Scientist: The target is a cyclic nucleotide-binding domain-containing protein from Xanthomonadaceae.

Target sequence: MGTGIVERLAADDGRRLIAALAEFRLLAGLDAAAAQLAQAGELLDVGTGQAFITQGAPETDVFFIVSGSVDVLVNGKVVNTRRAGDHVGEMAAIEPAQLRAATVTAREPTVVLKVPEIDFSRLRIHTPSSGGGWPRPFRAV

Starting minibinder sequence: SALDEYFENRDKIIELLKRLKEYNEEAFKELKQKFYVAQEGGSFEQLVELKRILERYEEEYRAAR

The two are predicted to dock like this:
């Protein structure tokens, strides 16, 4: 039931996939970031109506929509639609054990790049984590 | 870059939400849920709007002190 698109994107060491990812608004022609994602991720075919993110589930992967379109549902109600060039499934947590806030289903035959959360996070240009090591000469009152 | 701006906005939202929890738990519960839904749906526009809302809460909180 595949679209054939996965095979074409993976050909030639993933060069077509990298080119497609570099056209995402988020990546804005950052070829190195696109290559990093392509290397880290797994291409999947998603059939019409198939959910690949389920509300309440514990998985944390981020998905880049390379072809097709999806619906985002909360409690069974469509709250947004995303398409090729968008990503879904980001879950930066404020509190521990955050579960999926929405379900994401394909509206048509769709190809996604499934990326582990750690590899998505590695895209950021360095930002000091909590507890950064700057010398602190005094407390602000 | 667009990637830098995206992560800067997200980090700021997380920071604002953590502070909001300390002074307005009711708003925190509501806006935290909006944050998770916006992230899941990959909506940069919703994240920017959420950031504006959170900044208004903090501005009003500071003005009331």
């Amino acid at each position: 039931m595949g679209t054939g698109i996965v095979e074409r994107l993976a050909a030639d060491d993933g060069r077509r996939l990298i080119a497609a990812l570099a056209e995402f608004r988020l990546l804005a022609g950052l070829d190195a970031a696109a290559a990093q994602l392509a290397q880290a991720g797994e291409l999947l075919d998603v059939g019409t109506g198939q959910a690949f993110i389920t509300q309440g589930a514990p998985e944390t992967d981020v998905f880049f929509i390379v072809s097709g379109s999806v619906d985002v549902l909360v409690n069974g109600k469509v709250v947004n639609t995303r398409r090729a060039g968008d990503h879904v499934g980001e879950m930066a947590a404020i509190e521990p054990a955050q579960l999926r806030a929405a379900t994401v289903t394909a509206r048509e035959p769709t190809v996604v790049l499934k990326v582990p959360e750690i590899d998505f996070s590695r895209l950021r240009i360095h930002t000091p984590s909590s507890g950064g090591g700057w010398p602190r000469p005094f407390r602000a009152v | 870059s667009a990637l830098d701006e995206y992560f800067e906005n997200r980090d700021k939202i997380i920071e604002l939400l953590k502070r909001l929890k300390e002074y307005n738990e009711e708003a925190f519960k509501e806006l935290k849920q909006k944050f998770y839904v916006a992230q899941e749906g990959g909506s940069f526009e919703q994240l920017v709007e959420l950031k504006r809302i959170l900044e208004r809460y903090e501005e009003e909180y500071r003005a009331a002190r």

Colleague: All the structures and effects on binding we discuss are computed predictions, not measurements.

Scientist: What does N9V do in the binder's first helix?

Colleague: N9 has no steady contact with the target, and the mutant is predicted to leave the complex's stability about unchanged. Valine finds no lasting partner either, which probably explains the indifference. The starting design remains our baseline.

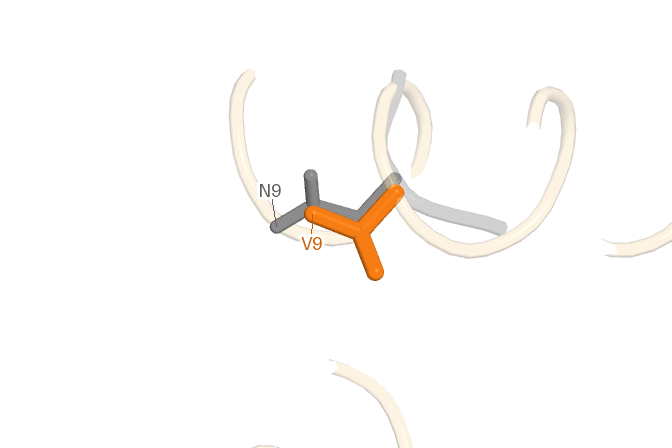
N9V has no target residue near enough to draw; close-ups show the old side chain in gray, the new in orange and target residues in blue. In every panel, a dashed line is a polar contact in that particular model; the text goes by what most predictions agree on, which may be fewer bonds.

Scientist: And E40R, in the second helix?

Colleague: E40 lies against the target's G89, R100 and A102. It forms a salt bridge with R100 and hydrogen bonds to the backbone of G89, A101 and A102. Arginine is predicted to destabilize the complex severely. No reliable binding arrangement emerges, so its contacts are unknown, but a long, positive side chain beside the target's R100 is a plausible cause.

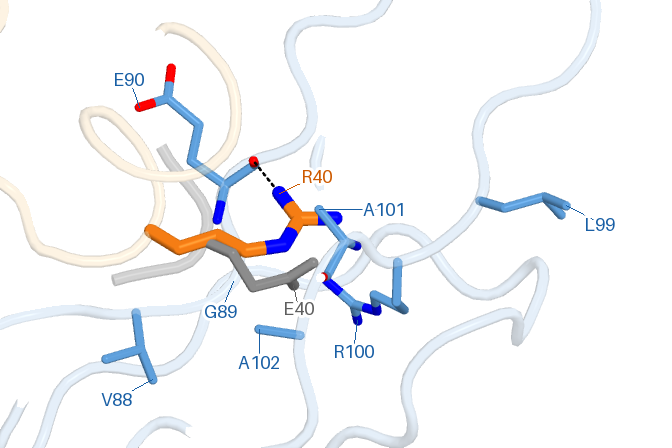
E40R with target residues including G89, R100, A101 and A102.

Scientist: What about A2F, near the binder's N-terminus?

Colleague: A2 only grazes the target's R25, L26 and A28. Phenylalanine is predicted to stabilize the complex, and this mutant becomes the baseline. The ring rests on R25 and L26, probably covering nonpolar surface that alanine is too short to reach. Farther away, backbone hydrogen bonds appear from binder Q39 to target E90 and from binder G41 to target R82.

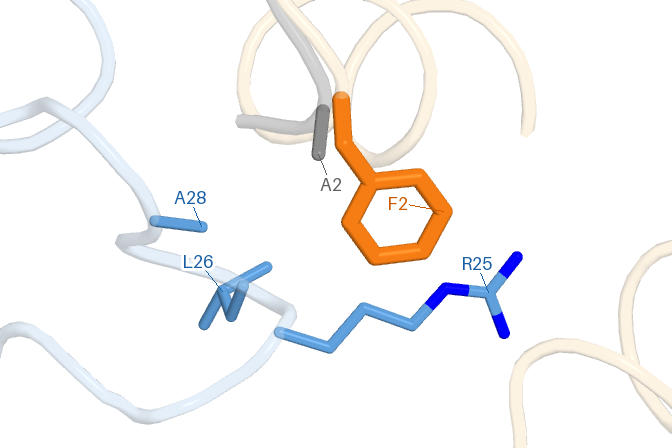
A2F with target residues R25, L26 and A28.

Scientist: What happens with I14F, farther along that helix?

Colleague: I14 leans on the target's I94. The prediction is for essentially unchanged stability, so isoleucine stays. The ring reaches target A92 and A93 as well as I94, but binder K18 loses its contact with I94, so gains and losses may cancel.

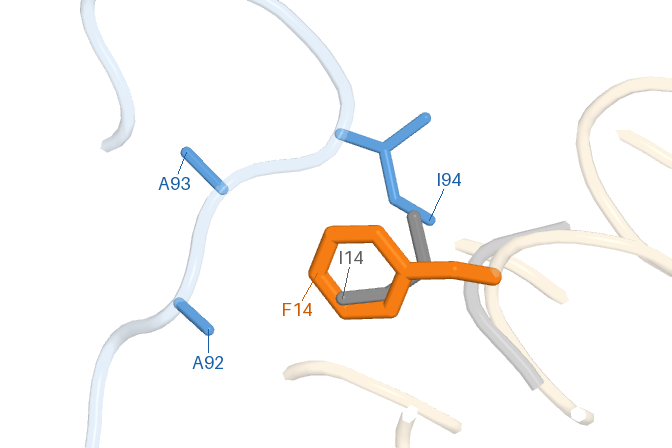
I14F with target residues A92, A93 and I94.

Scientist: How does Q39L fare in the second helix?

Colleague: Q39 lies along the target's loop at E90, M91 and A92, hydrogen bonding to the backbone of E90 and A92. Leucine is predicted to be roughly neutral and is not kept. It covers the same residues without those bonds, suggesting that nonpolar contact can stand in for them.

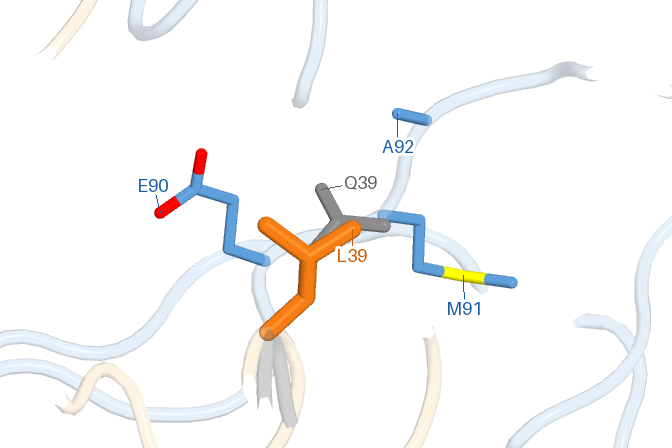
Q39L with target residues E90, M91 and A92.

Scientist: And V37L, close by?

Colleague: V37 touches V74 on a target strand. Predicted stability hardly moves, and the baseline stands. Leucine meets the target's A101 instead, apparently trading one small hydrophobic contact for another.

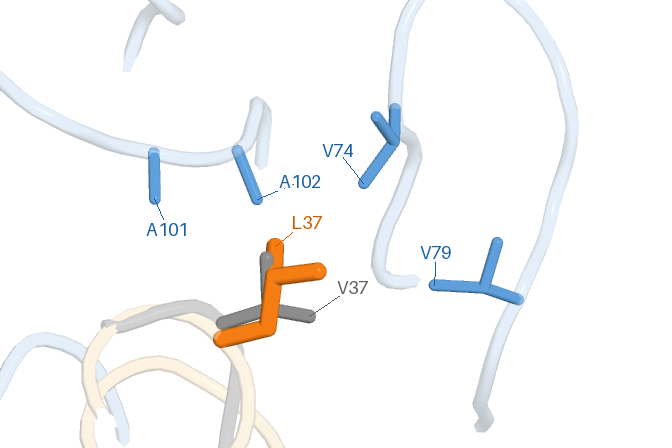
V37L with target residues V74, V79, A101 and A102.

Scientist: What does E40K do?

Colleague: It replaces the glutamate that pairs with target R100 and bonds to the nearby backbone. Lysine is predicted to destabilize the complex greatly and, like arginine, yields no trustworthy binding arrangement. Both results suggest that this site rejects positive charge, though neither tells us whether it needs a negative one.

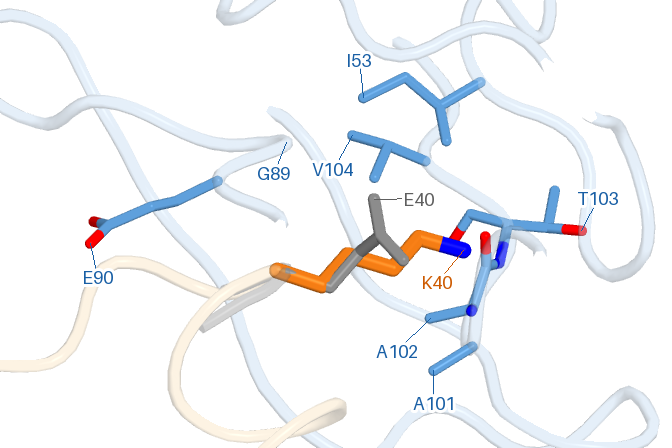
E40K laid onto the baseline's pose, with target residues including I53, G89, A101 and A102.

Scientist: What about Q39H?

Colleague: Here the glutamine along target E90, M91 and A92 gives way to a ring, which is predicted to destabilize the complex. Histidine touches the same residues without glutamine's hydrogen bonds. Leucine also lacks them and is tolerated, so I suspect the rigid, polar ring fits this loop less well. We keep glutamine.

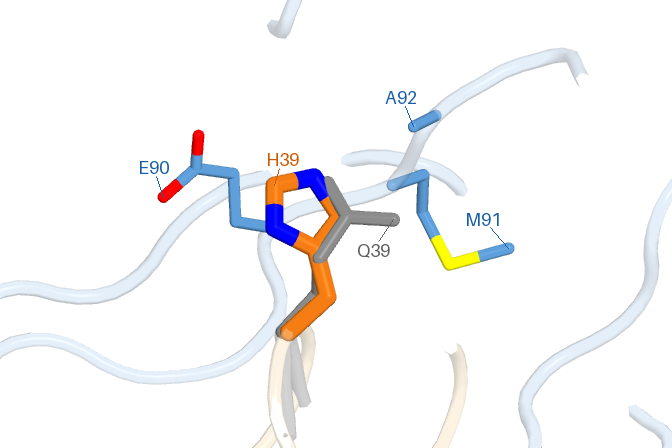
Q39H with target residues E90, M91 and A92.

Scientist: And F2M, in the first helix?

Colleague: F2 sits on the target's R25 and L26. The model predicts that methionine destabilizes the complex, so phenylalanine stays. Methionine reaches both residues, but the distant backbone bonds that appeared with F2 disappear. A broad, rigid ring may seat this end of the helix better than either a flexible chain or alanine's methyl group.

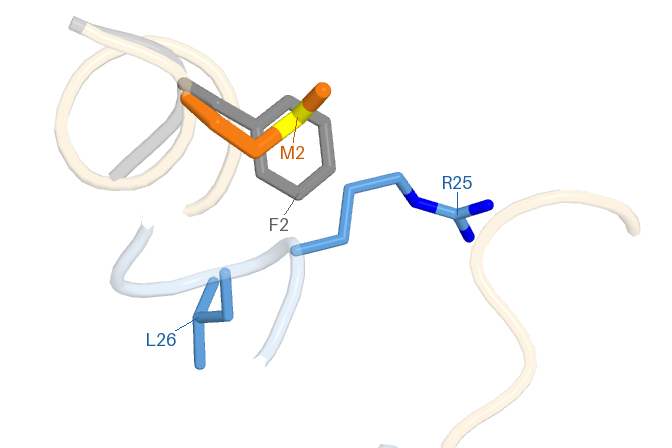
F2M with target residues R25 and L26.

Scientist: How does Q39I compare with the baseline?

Colleague: It swaps the glutamine bonded to the backbone of target E90 and A92 for a branched hydrocarbon. The complex is predicted to be about as stable as before, and the substitution is not adopted. Like leucine, isoleucine lies against E90, M91 and A92, supporting the idea that aliphatic packing is enough here.

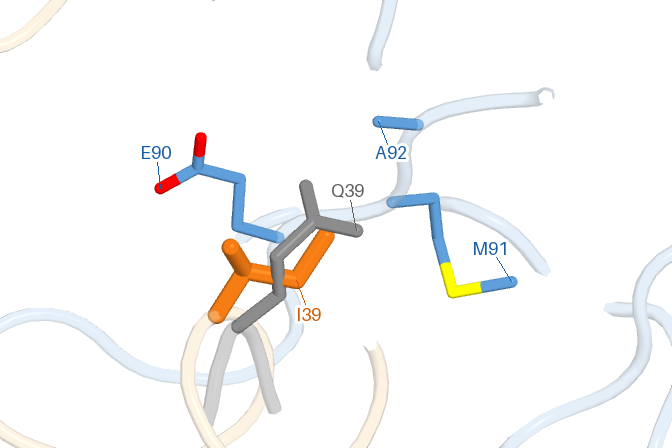
Q39I with target residues E90, M91 and A92.

Scientist: What does Q33E do in the second helix?

Colleague: Q33 just brushes the target's A101. No appreciable change in stability is predicted, so the baseline holds. Glutamate makes no persistent contact, and its charge probably sits too far toward the edge of the interface to matter.

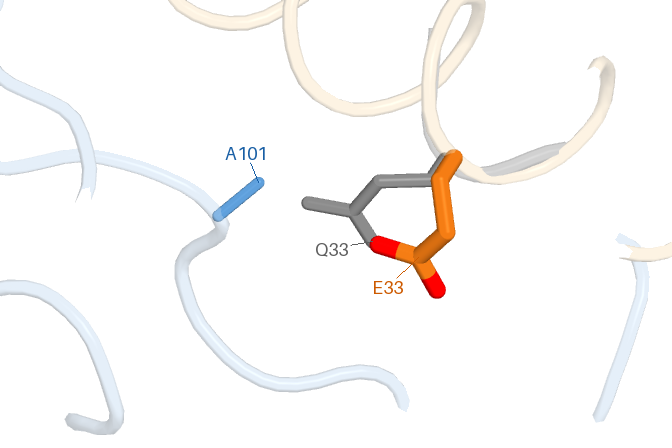
Q33E with target residue A101.

Scientist: And Y6F, which removes a hydroxyl from the first helix?

Colleague: Y6 nestles against the target's L26, H87 and E90, hydrogen bonding to the latter two. The mutant comes out about level in predicted stability, and tyrosine stays. Phenylalanine loses the bonds but keeps the packing and adds target F120. Either the ring does most of the work or the new contact compensates.

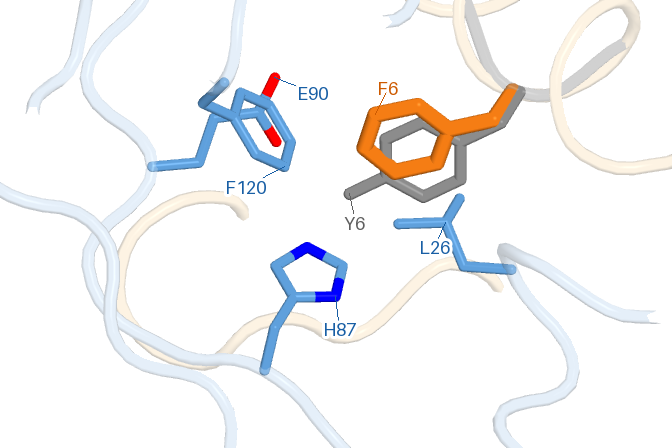
Y6F with target residues L26, H87, E90 and F120.

Scientist: What about D4V, in the same helix?

Colleague: In the baseline, D4 has only a glancing contact with target H126. Valine is predicted to make little difference and is left out. It has no steady partner, so there seems to be little here for a hydrophobic group to bury.

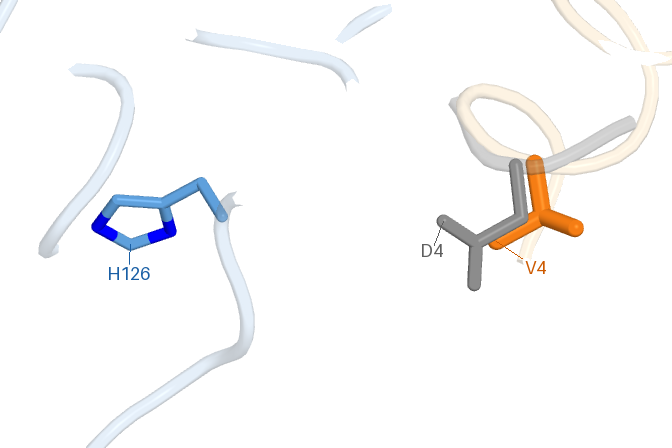
D4V with target residue H126.

Scientist: What happens with Y36N in the second helix?

Colleague: Y36 rests on the target's A93 and Q98 and hydrogen bonds to the backbone of I94. Asparagine is predicted to neither stabilize nor destabilize the complex noticeably, so the baseline is unchanged. It hydrogen bonds to Q98, while binder K32 gains contact with I94. Together these may make up for the missing ring.

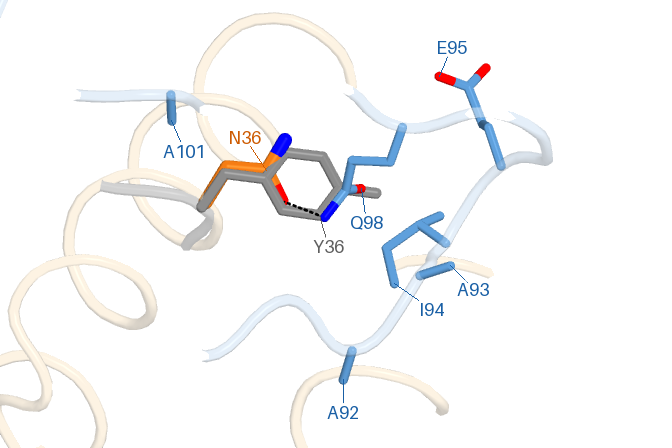
Y36N with target residues including A93, I94, E95 and Q98.

Scientist: And G42Q, in the loop after that helix?

Colleague: G42 lies at the fringe of the target's R82 and H87. Glutamine is predicted to destabilize the complex sharply and is discarded. It only skims R82, while binder E40 loses its packing against target G89 and R100. The loop may need glycine's small size or backbone freedom to hold position 40 in place.

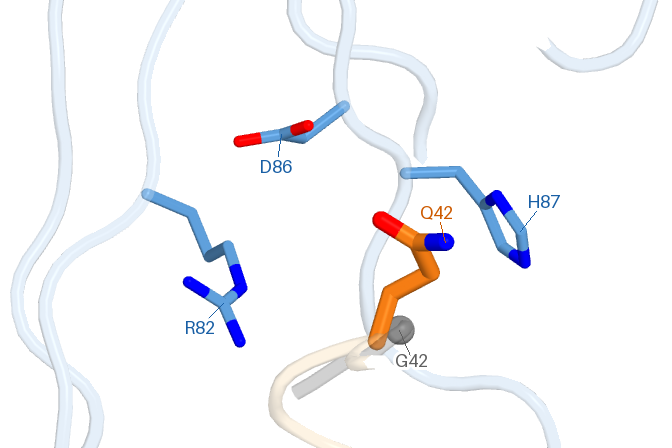
G42Q with target residues R82, D86 and H87.

Scientist: How does F28Y fare in the second helix?

Colleague: F28 contacts the target's I94 and E95. Computed stability stays much the same, and we keep phenylalanine. Tyrosine hydrogen bonds to E95 but gives up the packing, which looks like an even exchange.

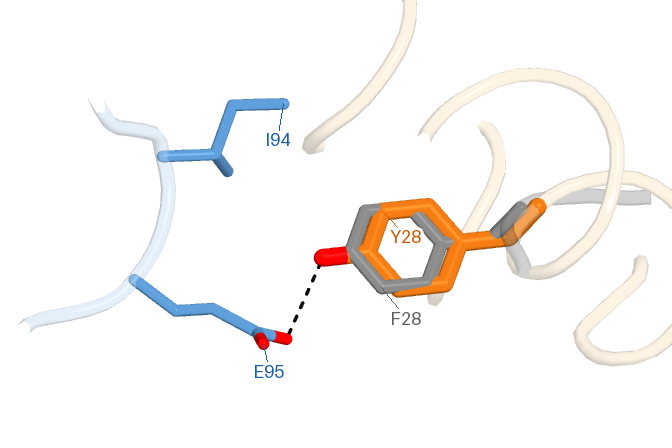
F28Y with target residues I94 and E95.

Scientist: What about F7W in the first helix?

Colleague: F7 sits against a target helix at F120, L123 and R124. Tryptophan has no clear predicted effect on stability and is not carried forward. It retains F120 and R124 and exchanges L123 for S121, so the larger ring seems to be accommodated without fitting any better.

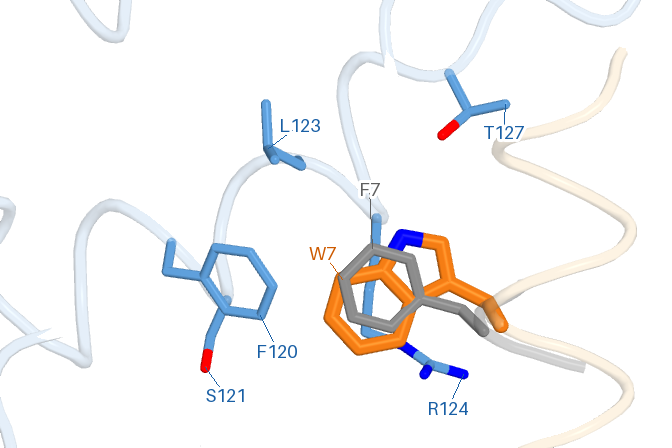
F7W with target residues F120, S121, L123, R124 and T127.

Scientist: And D11T, a turn farther on?

Colleague: D11 forms a salt bridge with the target's R124. The substitution is predicted to leave stability roughly where it is, so aspartate stays. Threonine scarcely reaches R124, suggesting that the bridge contributes little, as is common for ion pairs exposed to water.

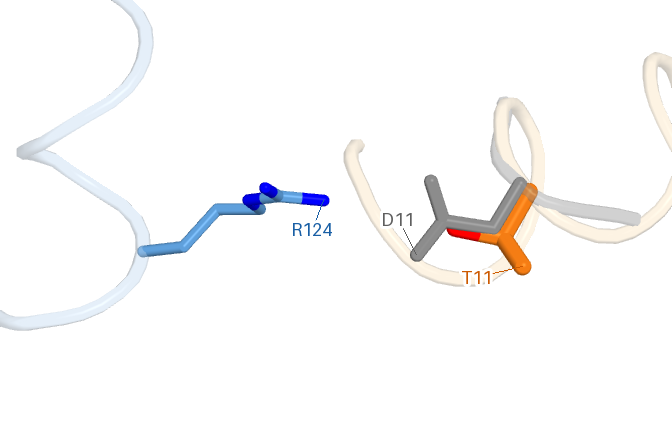
D11T with target residue R124.

Scientist: What does E40L do?

Colleague: It removes the charge that pairs with target R100, along with the side-chain hydrogen bonds to the backbone of A101 and A102. Leucine is predicted to stabilize the complex, and this mutant becomes the baseline. It keeps the backbone bond to G89 and the packing against G89, R100 and A102, and now also packs against I53 and A101. Nearby, binder G41 and Q46 gain hydrogen bonds to target N80.

The site probably behaves as a largely nonpolar pocket that leucine fills without the cost of burying a charge. That suggests arginine and lysine suffer from their own charge or length, more than from losing the salt bridge.

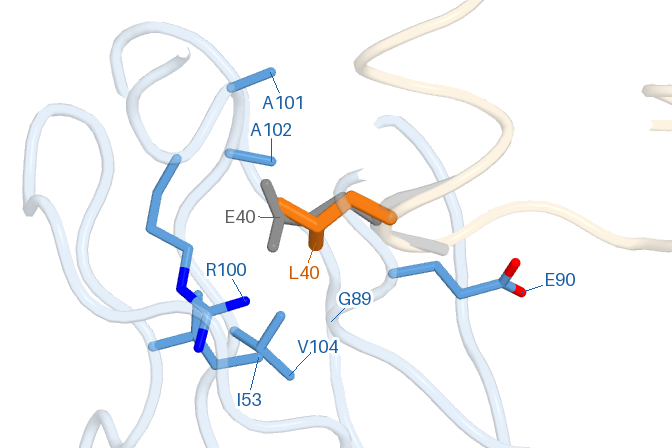
E40L with target residues including I53, G89, R100, A101 and A102.

Scientist: Which design is best overall?

Colleague: The one carrying A2F+E40L. Its modelled interface is confident, and its complex is predicted to be far more stable than the starting design's.

Final sequence: SFLDEYFENRDKIIELLKRLKEYNEEAFKELKQKFYVAQLGGSFEQLVELKRILERYEEEYRAAR

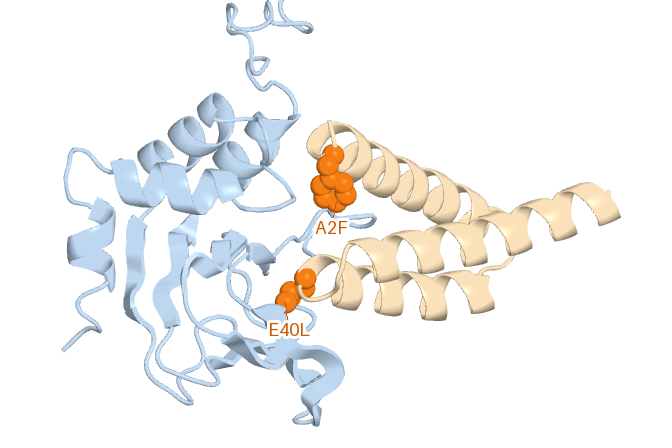
The whole final complex, with the target in pale blue, the binder in pale orange and the side chains changed by A2F+E40L as orange spheres.

Scientist: So what does this target want from a binder?

Colleague: The predictions favor an aromatic ring at binder position 2, over target R25 and L26, and leucine at 40, among target I53, G89 and R100 to A102. They also favor keeping glycine at 42, in the adjoining loop.

Around these, the binder's first helix covers the target's L26, H87, E90 and the helix bearing F120, with either ring tried at positions 6 and 7 serving about equally. Position 39 accepts glutamine, leucine or isoleucine against target E90 to A92. Binder L17, F28 and F35 gather around target I94, while K21 and K32 pair with target E95, though of these only F28 is varied. The substitutions at binder positions 4, 9, 11, 14, 28, 33, 36 and 37 make little predicted difference.

Above all, the predictions argue against a positive side chain at 40 or glutamine at 42, and less strongly against histidine at 39 or trading the ring at 2 for methionine.